Side-chain changes in a nanobody against Mustela Prostate and testis expressed protein 1

Target sequence: MTDLVQCRMCHLQFPGERCSRGRGVCTATEDEGCVTGRIFKKDGTLWLTFMGCLENCANVDKIKWSVYLVTFRCCRVSDLCNENL

Starting nanobody: QVQLQESGGGLVQAGGSLRLSCAASGHTSRTNGFGWFRQAPGKEREFVGAISWSGRRTSYADSVKDRFTISRDNAKNTVYLEMNNLKPEDTAVYYCAASLFYFDGDGIDILYGYWGQGTQVTVSS

Predicted complex (target, then binder):
Amino acid sequence: MTDLVQCRMCHLQFPGERCSRGRGVCTATEDEGCVTGRIFKKDGTLWLTFMGCLENCANVDKIKWSVYLVTFRCCRVSDLCNENL
Amino acid sequence: QVQLQESGGGLVQAGGSLRLSCAASGHTSRTNGFGWFRQAPGKEREFVGAISWSGRRTSYADSVKDRFTISRDNAKNTVYLEMNNLKPEDTAVYYCAASLFYFDGDGIDILYGYWGQGTQVTVSS
């Protein structure tokens, strides 16, 4: 039996709001995990959140991406584990 | 910092084929997706298709599905767009872009943090 887990998918979610675009579920394969990613402006304020299935998912803290800072949180323990990361 | 350089654009007759290349360089370790976009004169930039870092997941806009194929050469750090059965409506500047994350079927511009300069494709009738 393949070790698959379902993850919350949301393509775009603004702070304090429900998912604005792409709410759903994706199925993570053996080499994927569930991710919650957060993108911060350079002043430290949260700009947006996304969720999904990510290959070789690993936690990262405030790495630079373009003009932003990004944090990933990853899990694989249970279906939809990334919803409240 | 990721640098992207498109190449392979040009003039082609309707029904023809063309292959675009996008060479990526710089710090690509946090790039989890690549996308192709295009912009025709007087129109908004539109999503063409995307590919995950591994190449195992791809998605395409309905307007190019079954005619265009995105692939990736991991060894060369290059993404390709193979365009077949080209139509005059495909005339545009084509851009490649690097994204933090790959989403099936959704070309959210905001998530693409690095963009190439573009390459012109002109399809004559």

The site on Prostate and testis expressed protein 1 lay mostly on strands. At the start, the binder's CDR1 and CDR3 covered a hydrophobic surface around target Trp65 and Phe50, with CDR3 also reaching target His11 and Arg21. CDR2 faced the target's acidic Asp31, Glu32 and Glu55.

All structures and binding effects here were predicted by computation, and none was measured. Changes always refer to the binder, and numbering runs sequentially along each chain, without an antibody scheme.

1. With Asn32 to Leu and Gly113 to Trp, the binder was predicted to underperform the starting design, which remained the current lead. In CDR1, residue 32 moved from target Leu54 to Trp65. In CDR3, Trp113 lay against target Trp65 and Ser66 but lacked glycine's backbone hydrogen bond to Ser66. Crowding around Trp65 may have been the problem.

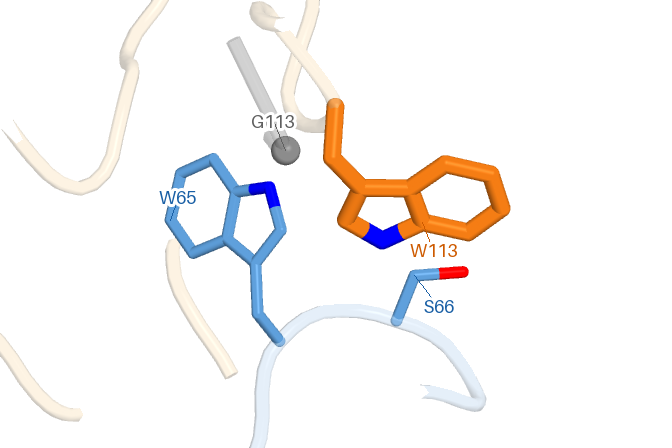
Gly113 to Trp beside target Trp65 and Ser66, with the old residue gray, the new one orange and the target's residues blue. Each close-up shows one of several predicted models, with close polar atoms joined by dashes; the description keeps to bonds found in a majority of the models.

2. Trp53 to Arg, Ile110 to His and Leu111 to Arg compromised predicted affinity. Arg53 in CDR2 found no steady partner. In CDR3, His110 touched target Leu48 as well as Trp47, while Arg111 met target Phe50 and hydrogen-bonded to the His11 backbone. However, binder Asp106 lost its salt bridge to target Arg21, which may have outweighed those gains.

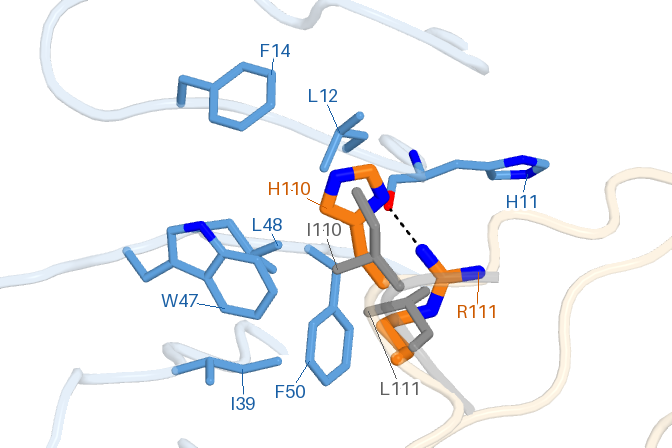
Leu111 to Arg and Ile110 to His near target His11, Trp47, Leu48 and Phe50.

3. Next came Arg56 to His and Ser99 to Asn, which greatly worsened modelled binding. Arg56 in CDR2 had formed salt bridges with target Asp31 and Glu55, whereas Ser99 in CDR3 only grazed target Trp65. A shorter, mostly neutral histidine would probably serve those acids poorly, but the binder could not be placed reliably enough to check.

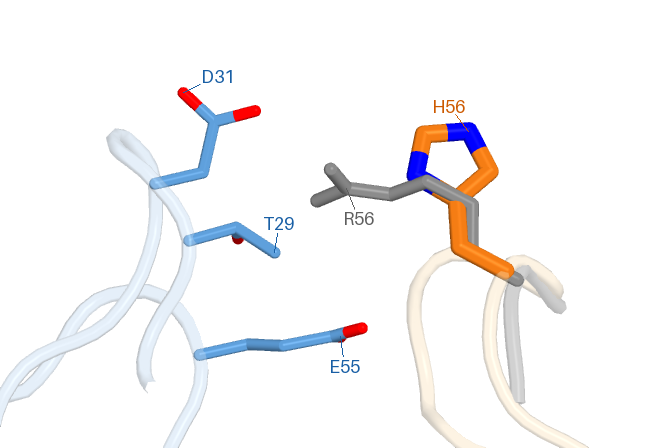
Arg56 to His with target Thr29, Asp31 and Glu55.

4. Under Asp104 to Glu and Tyr114 to Trp, both in CDR3, the interaction was predicted to be disfavoured. Either acid barely reached target His11. Trp114 stayed on target Trp65 but gave up tyrosine's packing and hydrogen bond with target Ser66, making it the likelier cause.

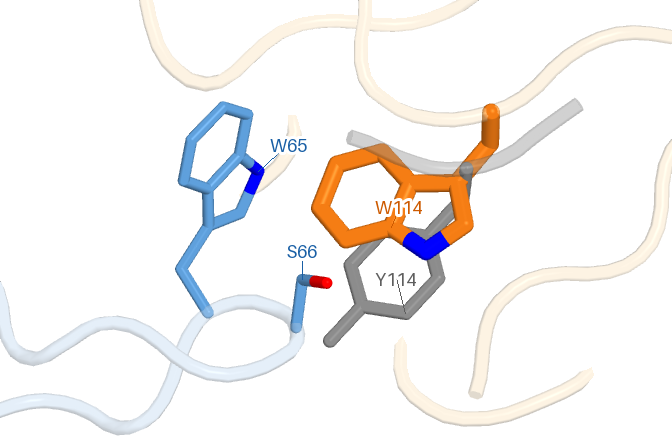
Tyr114 to Trp next to target Trp65 and Ser66.

5. Arg30 to Leu with Phe101 to Ile gave a far stronger predicted hit, and both changes were carried forward. Leu30 in CDR1 retained target Val60, Ile63 and Trp65 and added Phe72, plausibly suiting this greasy patch better than a charged residue. Ile101 in CDR3 kept only target Phe50 from phenylalanine's broad footprint, but binder Phe103 gained target Met9 and Met51. Neither change was tested alone, so the credit could not be divided.

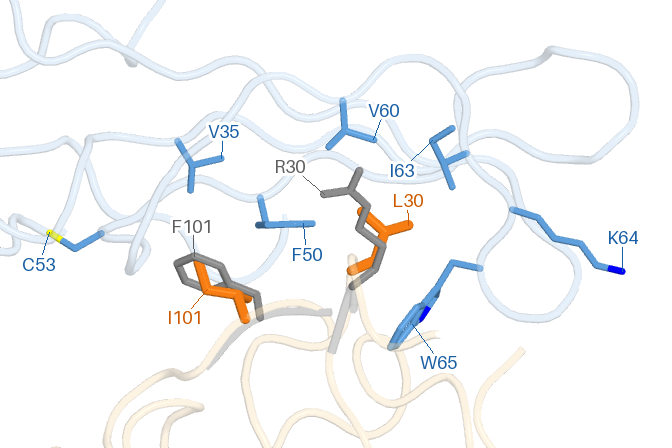
Arg30 to Leu and Phe101 to Ile among target Val35, Phe50, Val60, Ile63 and Trp65.

6. With Leu100 to Ile and Leu111 to Arg, computed affinity fell far below the current lead's, and no dependable binding arrangement emerged. Leu100 in CDR3 had nestled among target Ile39, Phe50, Trp65, Val70 and Phe72, and Leu111 had rested on Phe50. Altered branching or a new charge could each have upset this nonpolar cluster.

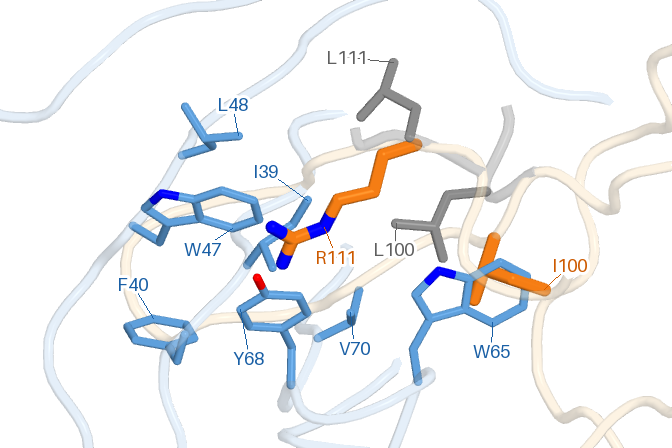
Leu100 to Ile and Leu111 to Arg, laid onto the earlier pose, near target Ile39, Trp47, Trp65 and Val70.

7. A design with Ser99 to Arg and Leu100 to Ala was predicted to underperform the current lead badly. Neither new residue held a target contact, and binder Arg56 lost its salt bridge to target Glu55. Alanine was presumably too small for leucine's hydrophobic seat, though the arginine may have contributed.

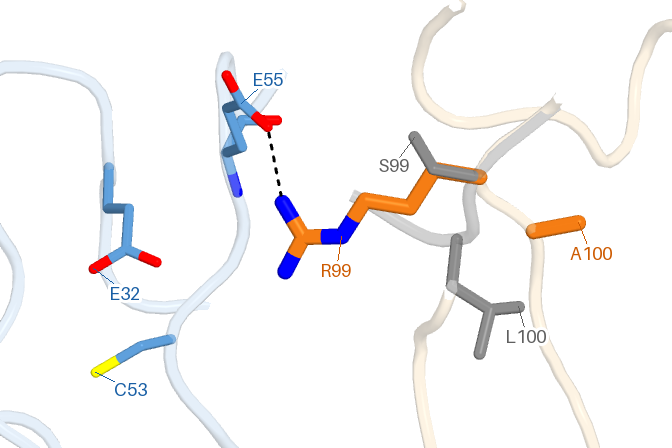
Leu100 to Ala and Ser99 to Arg, with the old binder laid onto the new pose, beside target Glu32, Cys53 and Glu55.

8. Gly107 to Ser and Gly113 to Arg reduced predicted affinity. Position 107 in CDR3 lost its faint contact with target Arg21. Arg113 leaned on target Trp65 and Ser66 without glycine's backbone hydrogen bond, as tryptophan had, suggesting that a large side chain there disturbed the loop.

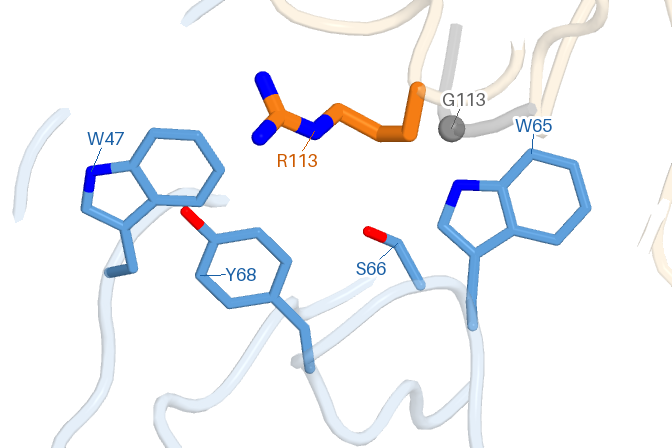
Gly113 to Arg with target Trp47, Trp65, Ser66 and Tyr68.

9. Then came Ser99 to Arg, Ile101 to Ser and Phe103 to Ile, which made modelled binding much worse. Residue 99 still just brushed target Trp65, and Ser101 still met target Phe50. Ile103, however, held none of the ring's contacts with target Met9, His11, Phe50 and Met51. Losing that broad aromatic surface in CDR3 was the most visible explanation.

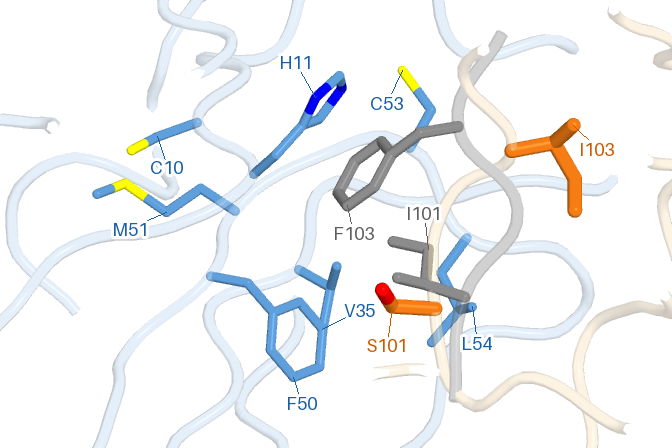
Phe103 to Ile and Ile101 to Ser near target His11, Val35, Phe50 and Met51.

10. Under Leu30 to Ile and Phe103 to Asp, binding was expected to be less favourable. Ile30 kept leucine's partners and also touched target Val70, whereas Asp103 had no stable contact. That pointed towards position 103 again, where a small acid seemed a poor match for the target's methionines and Phe50.

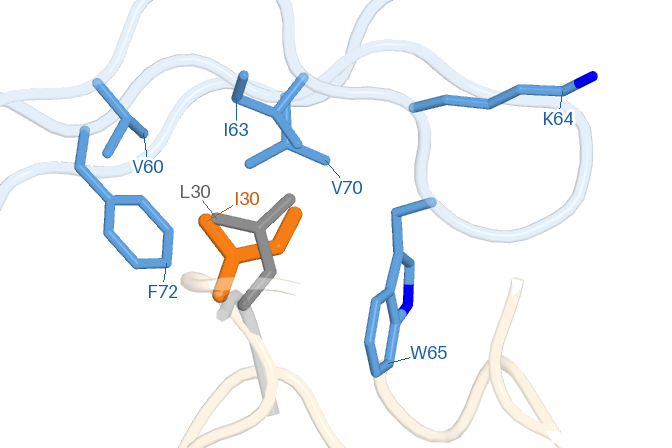
Leu30 to Ile among target Val60, Ile63, Trp65, Val70 and Phe72.

11. Ser99 to Ile with Ile101 to Gln gave a weaker predicted hit than the current lead. Ile99 remained at the fringe of target Trp65. Gln101 kept target Phe50 and added a hydrogen bond to the Cys53 backbone, but binder Ser54 lost its backbone hydrogen bond to target Glu55. The new bond perhaps failed to repay moving an amide out of water.

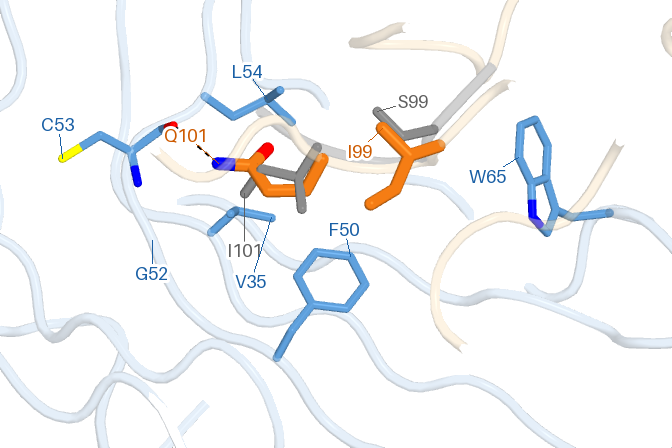
Ile101 to Gln and Ser99 to Ile with target Phe50, Cys53, Leu54 and Trp65.

12. With Thr28 to Asn, Ile108 to Val and Ile110 to Glu, computed affinity increased, and this design became the current lead. Where threonine had no steady partner, Asn28 in CDR1 hydrogen-bonded to the backbone of target Lys64 and rested on Trp65. Val108 kept target His11 and Arg21, Glu110 kept target Trp47 and Leu48, and both added target Leu12. Any of these gains could have helped.

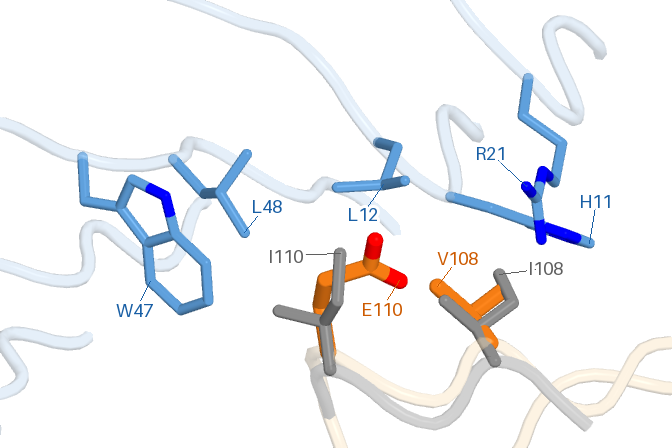
Ile108 to Val and Ile110 to Glu beside target His11, Leu12, Arg21, Trp47 and Leu48.

13. Given Leu100 to Pro and Tyr114 to Arg, the binder was predicted to fall far short of the current lead. Pro100 no longer reached target Ile39 or Val70, and Arg114 let go of target Trp65 and Ser66. Binder Asn28 and Thr31 also came off Trp65. Proline's constrained backbone, the missing aromatic ring or both may have loosened this region.

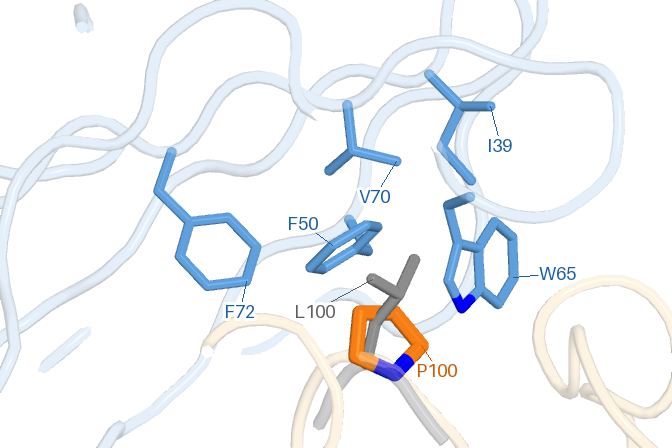
Leu100 to Pro among target Ile39, Phe50, Trp65, Val70 and Phe72.

14. Asn28 to Ala, Leu100 to Met and Glu110 to Leu lowered predicted affinity. Met100 reached the same target residues as leucine, though perhaps with a different fit. Ala28 lost both the bond to target Lys64 and the contact with Trp65, while Leu110 lost target Leu48. Those losses offered a plausible explanation without clearing methionine.

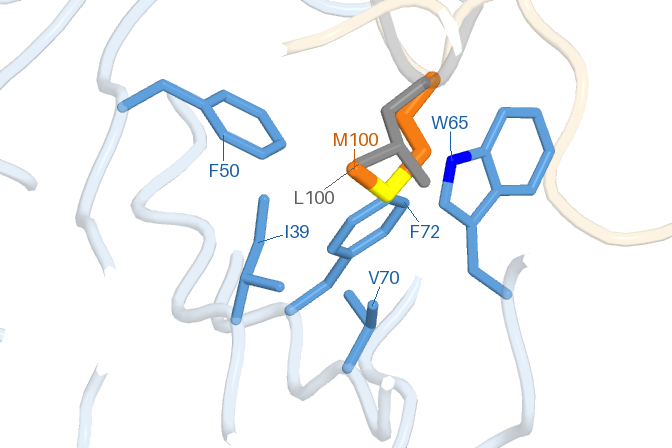
Leu100 to Met with target Ile39, Phe50, Trp65, Val70 and Phe72.

15. Another design paired Ile101 to Arg with Glu110 to Gln, which sharply worsened modelled binding and left the binder's placement uncertain. Ile101 had sat against target Phe50 and Gly52, and Glu110 against target Leu12, Trp47 and Leu48. A long, charged arginine on a nonpolar surface seemed more disruptive than exchanging an acid for its amide.

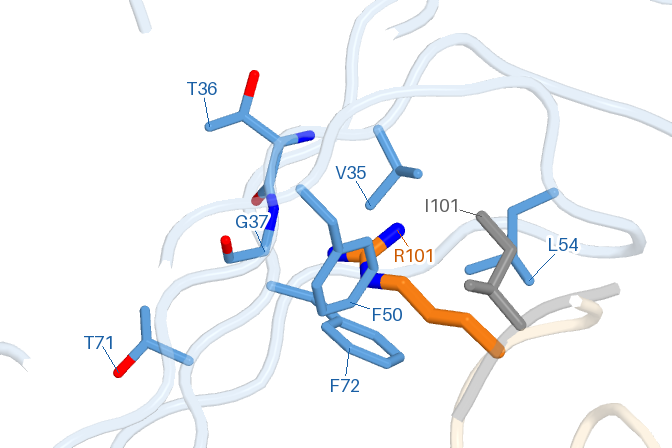
Ile101 to Arg, laid onto the earlier pose, near target Val35, Phe50, Leu54 and Phe72.

16. Under Asn32 to Ile and Gly113 to Tyr, the interaction was predicted to be strongly disfavoured. Ile32 left target Leu54 for Trp65. Where glycine had hardly touched, Tyr113 spread across target Ile39, Trp47, Trp65, Ser66 and Tyr68. Meanwhile, binder Asn28 lost its hydrogen bond and Thr31 its contact with target Trp65, so the added bulk may have displaced CDR1.

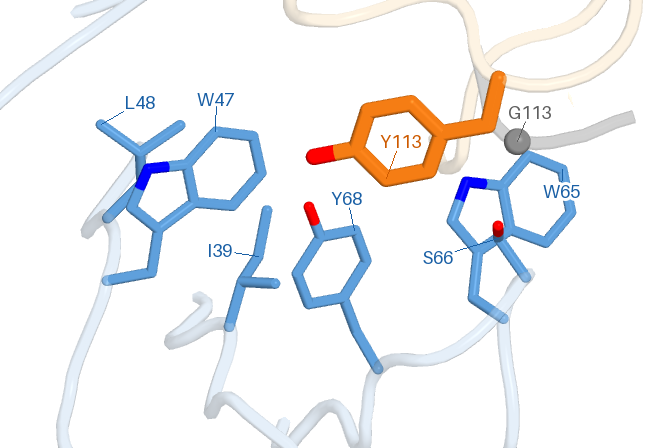
Gly113 to Tyr beside target Ile39, Trp47, Trp65, Ser66 and Tyr68.

Design 12 was the best overall, with a confidently modelled interface and far better predicted binding than the start. It carried Thr28 to Asn, Arg30 to Leu, Phe101 to Ile, Ile108 to Val and Ile110 to Glu.

Final nanobody: QVQLQESGGGLVQAGGSLRLSCAASGHNSLTNGFGWFRQAPGKEREFVGAISWSGRRTSYADSVKDRFTISRDNAKNTVYLEMNNLKPEDTAVYYCAASLIYFDGDGVDELYGYWGQGTQVTVSS

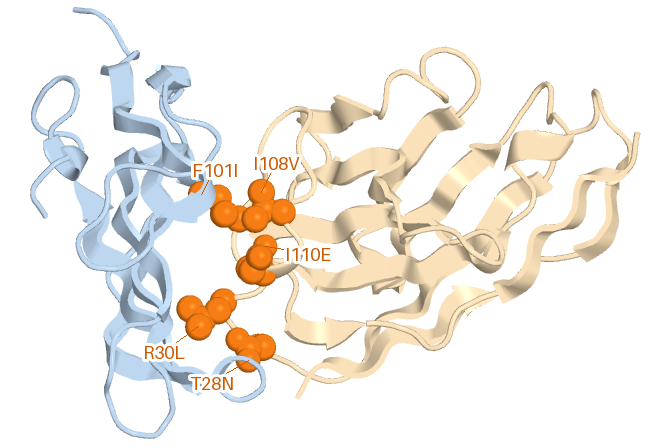
The whole final complex, with the target pale blue, the binder pale orange and side chains that differ from the start as orange spheres.

Because changes always came in groups, the preference at each position remained an inference. The predictions favoured a hydrophobic centre on the binder: aliphatic Leu30 and Leu100 around target Trp65 and Phe72, compact nonpolar Ile101 on target Phe50, and aromatic Phe103 reaching target Met9 and Met51. Nearby, binder Val108, Glu110 and Leu111 covered the surface from target His11 and Leu12 to Trp47 and Phe50.

Around that centre, they favoured hydrogen bonds from binder Asn28 and Tyr114 to the target backbone, Ser54 to target Glu55, and Asp106 to target His11, with positively charged Arg56 and Arg57 facing the target's acidic patch.

Designs fared worse when they replaced binder Leu100, Phe103 or Tyr114, made position 101 polar, put arginine at 111, swapped Asn32 for a hydrophobic residue or added bulk at Gly113. In these predictions, extra contacts often failed to pay when established ones were lost along the way.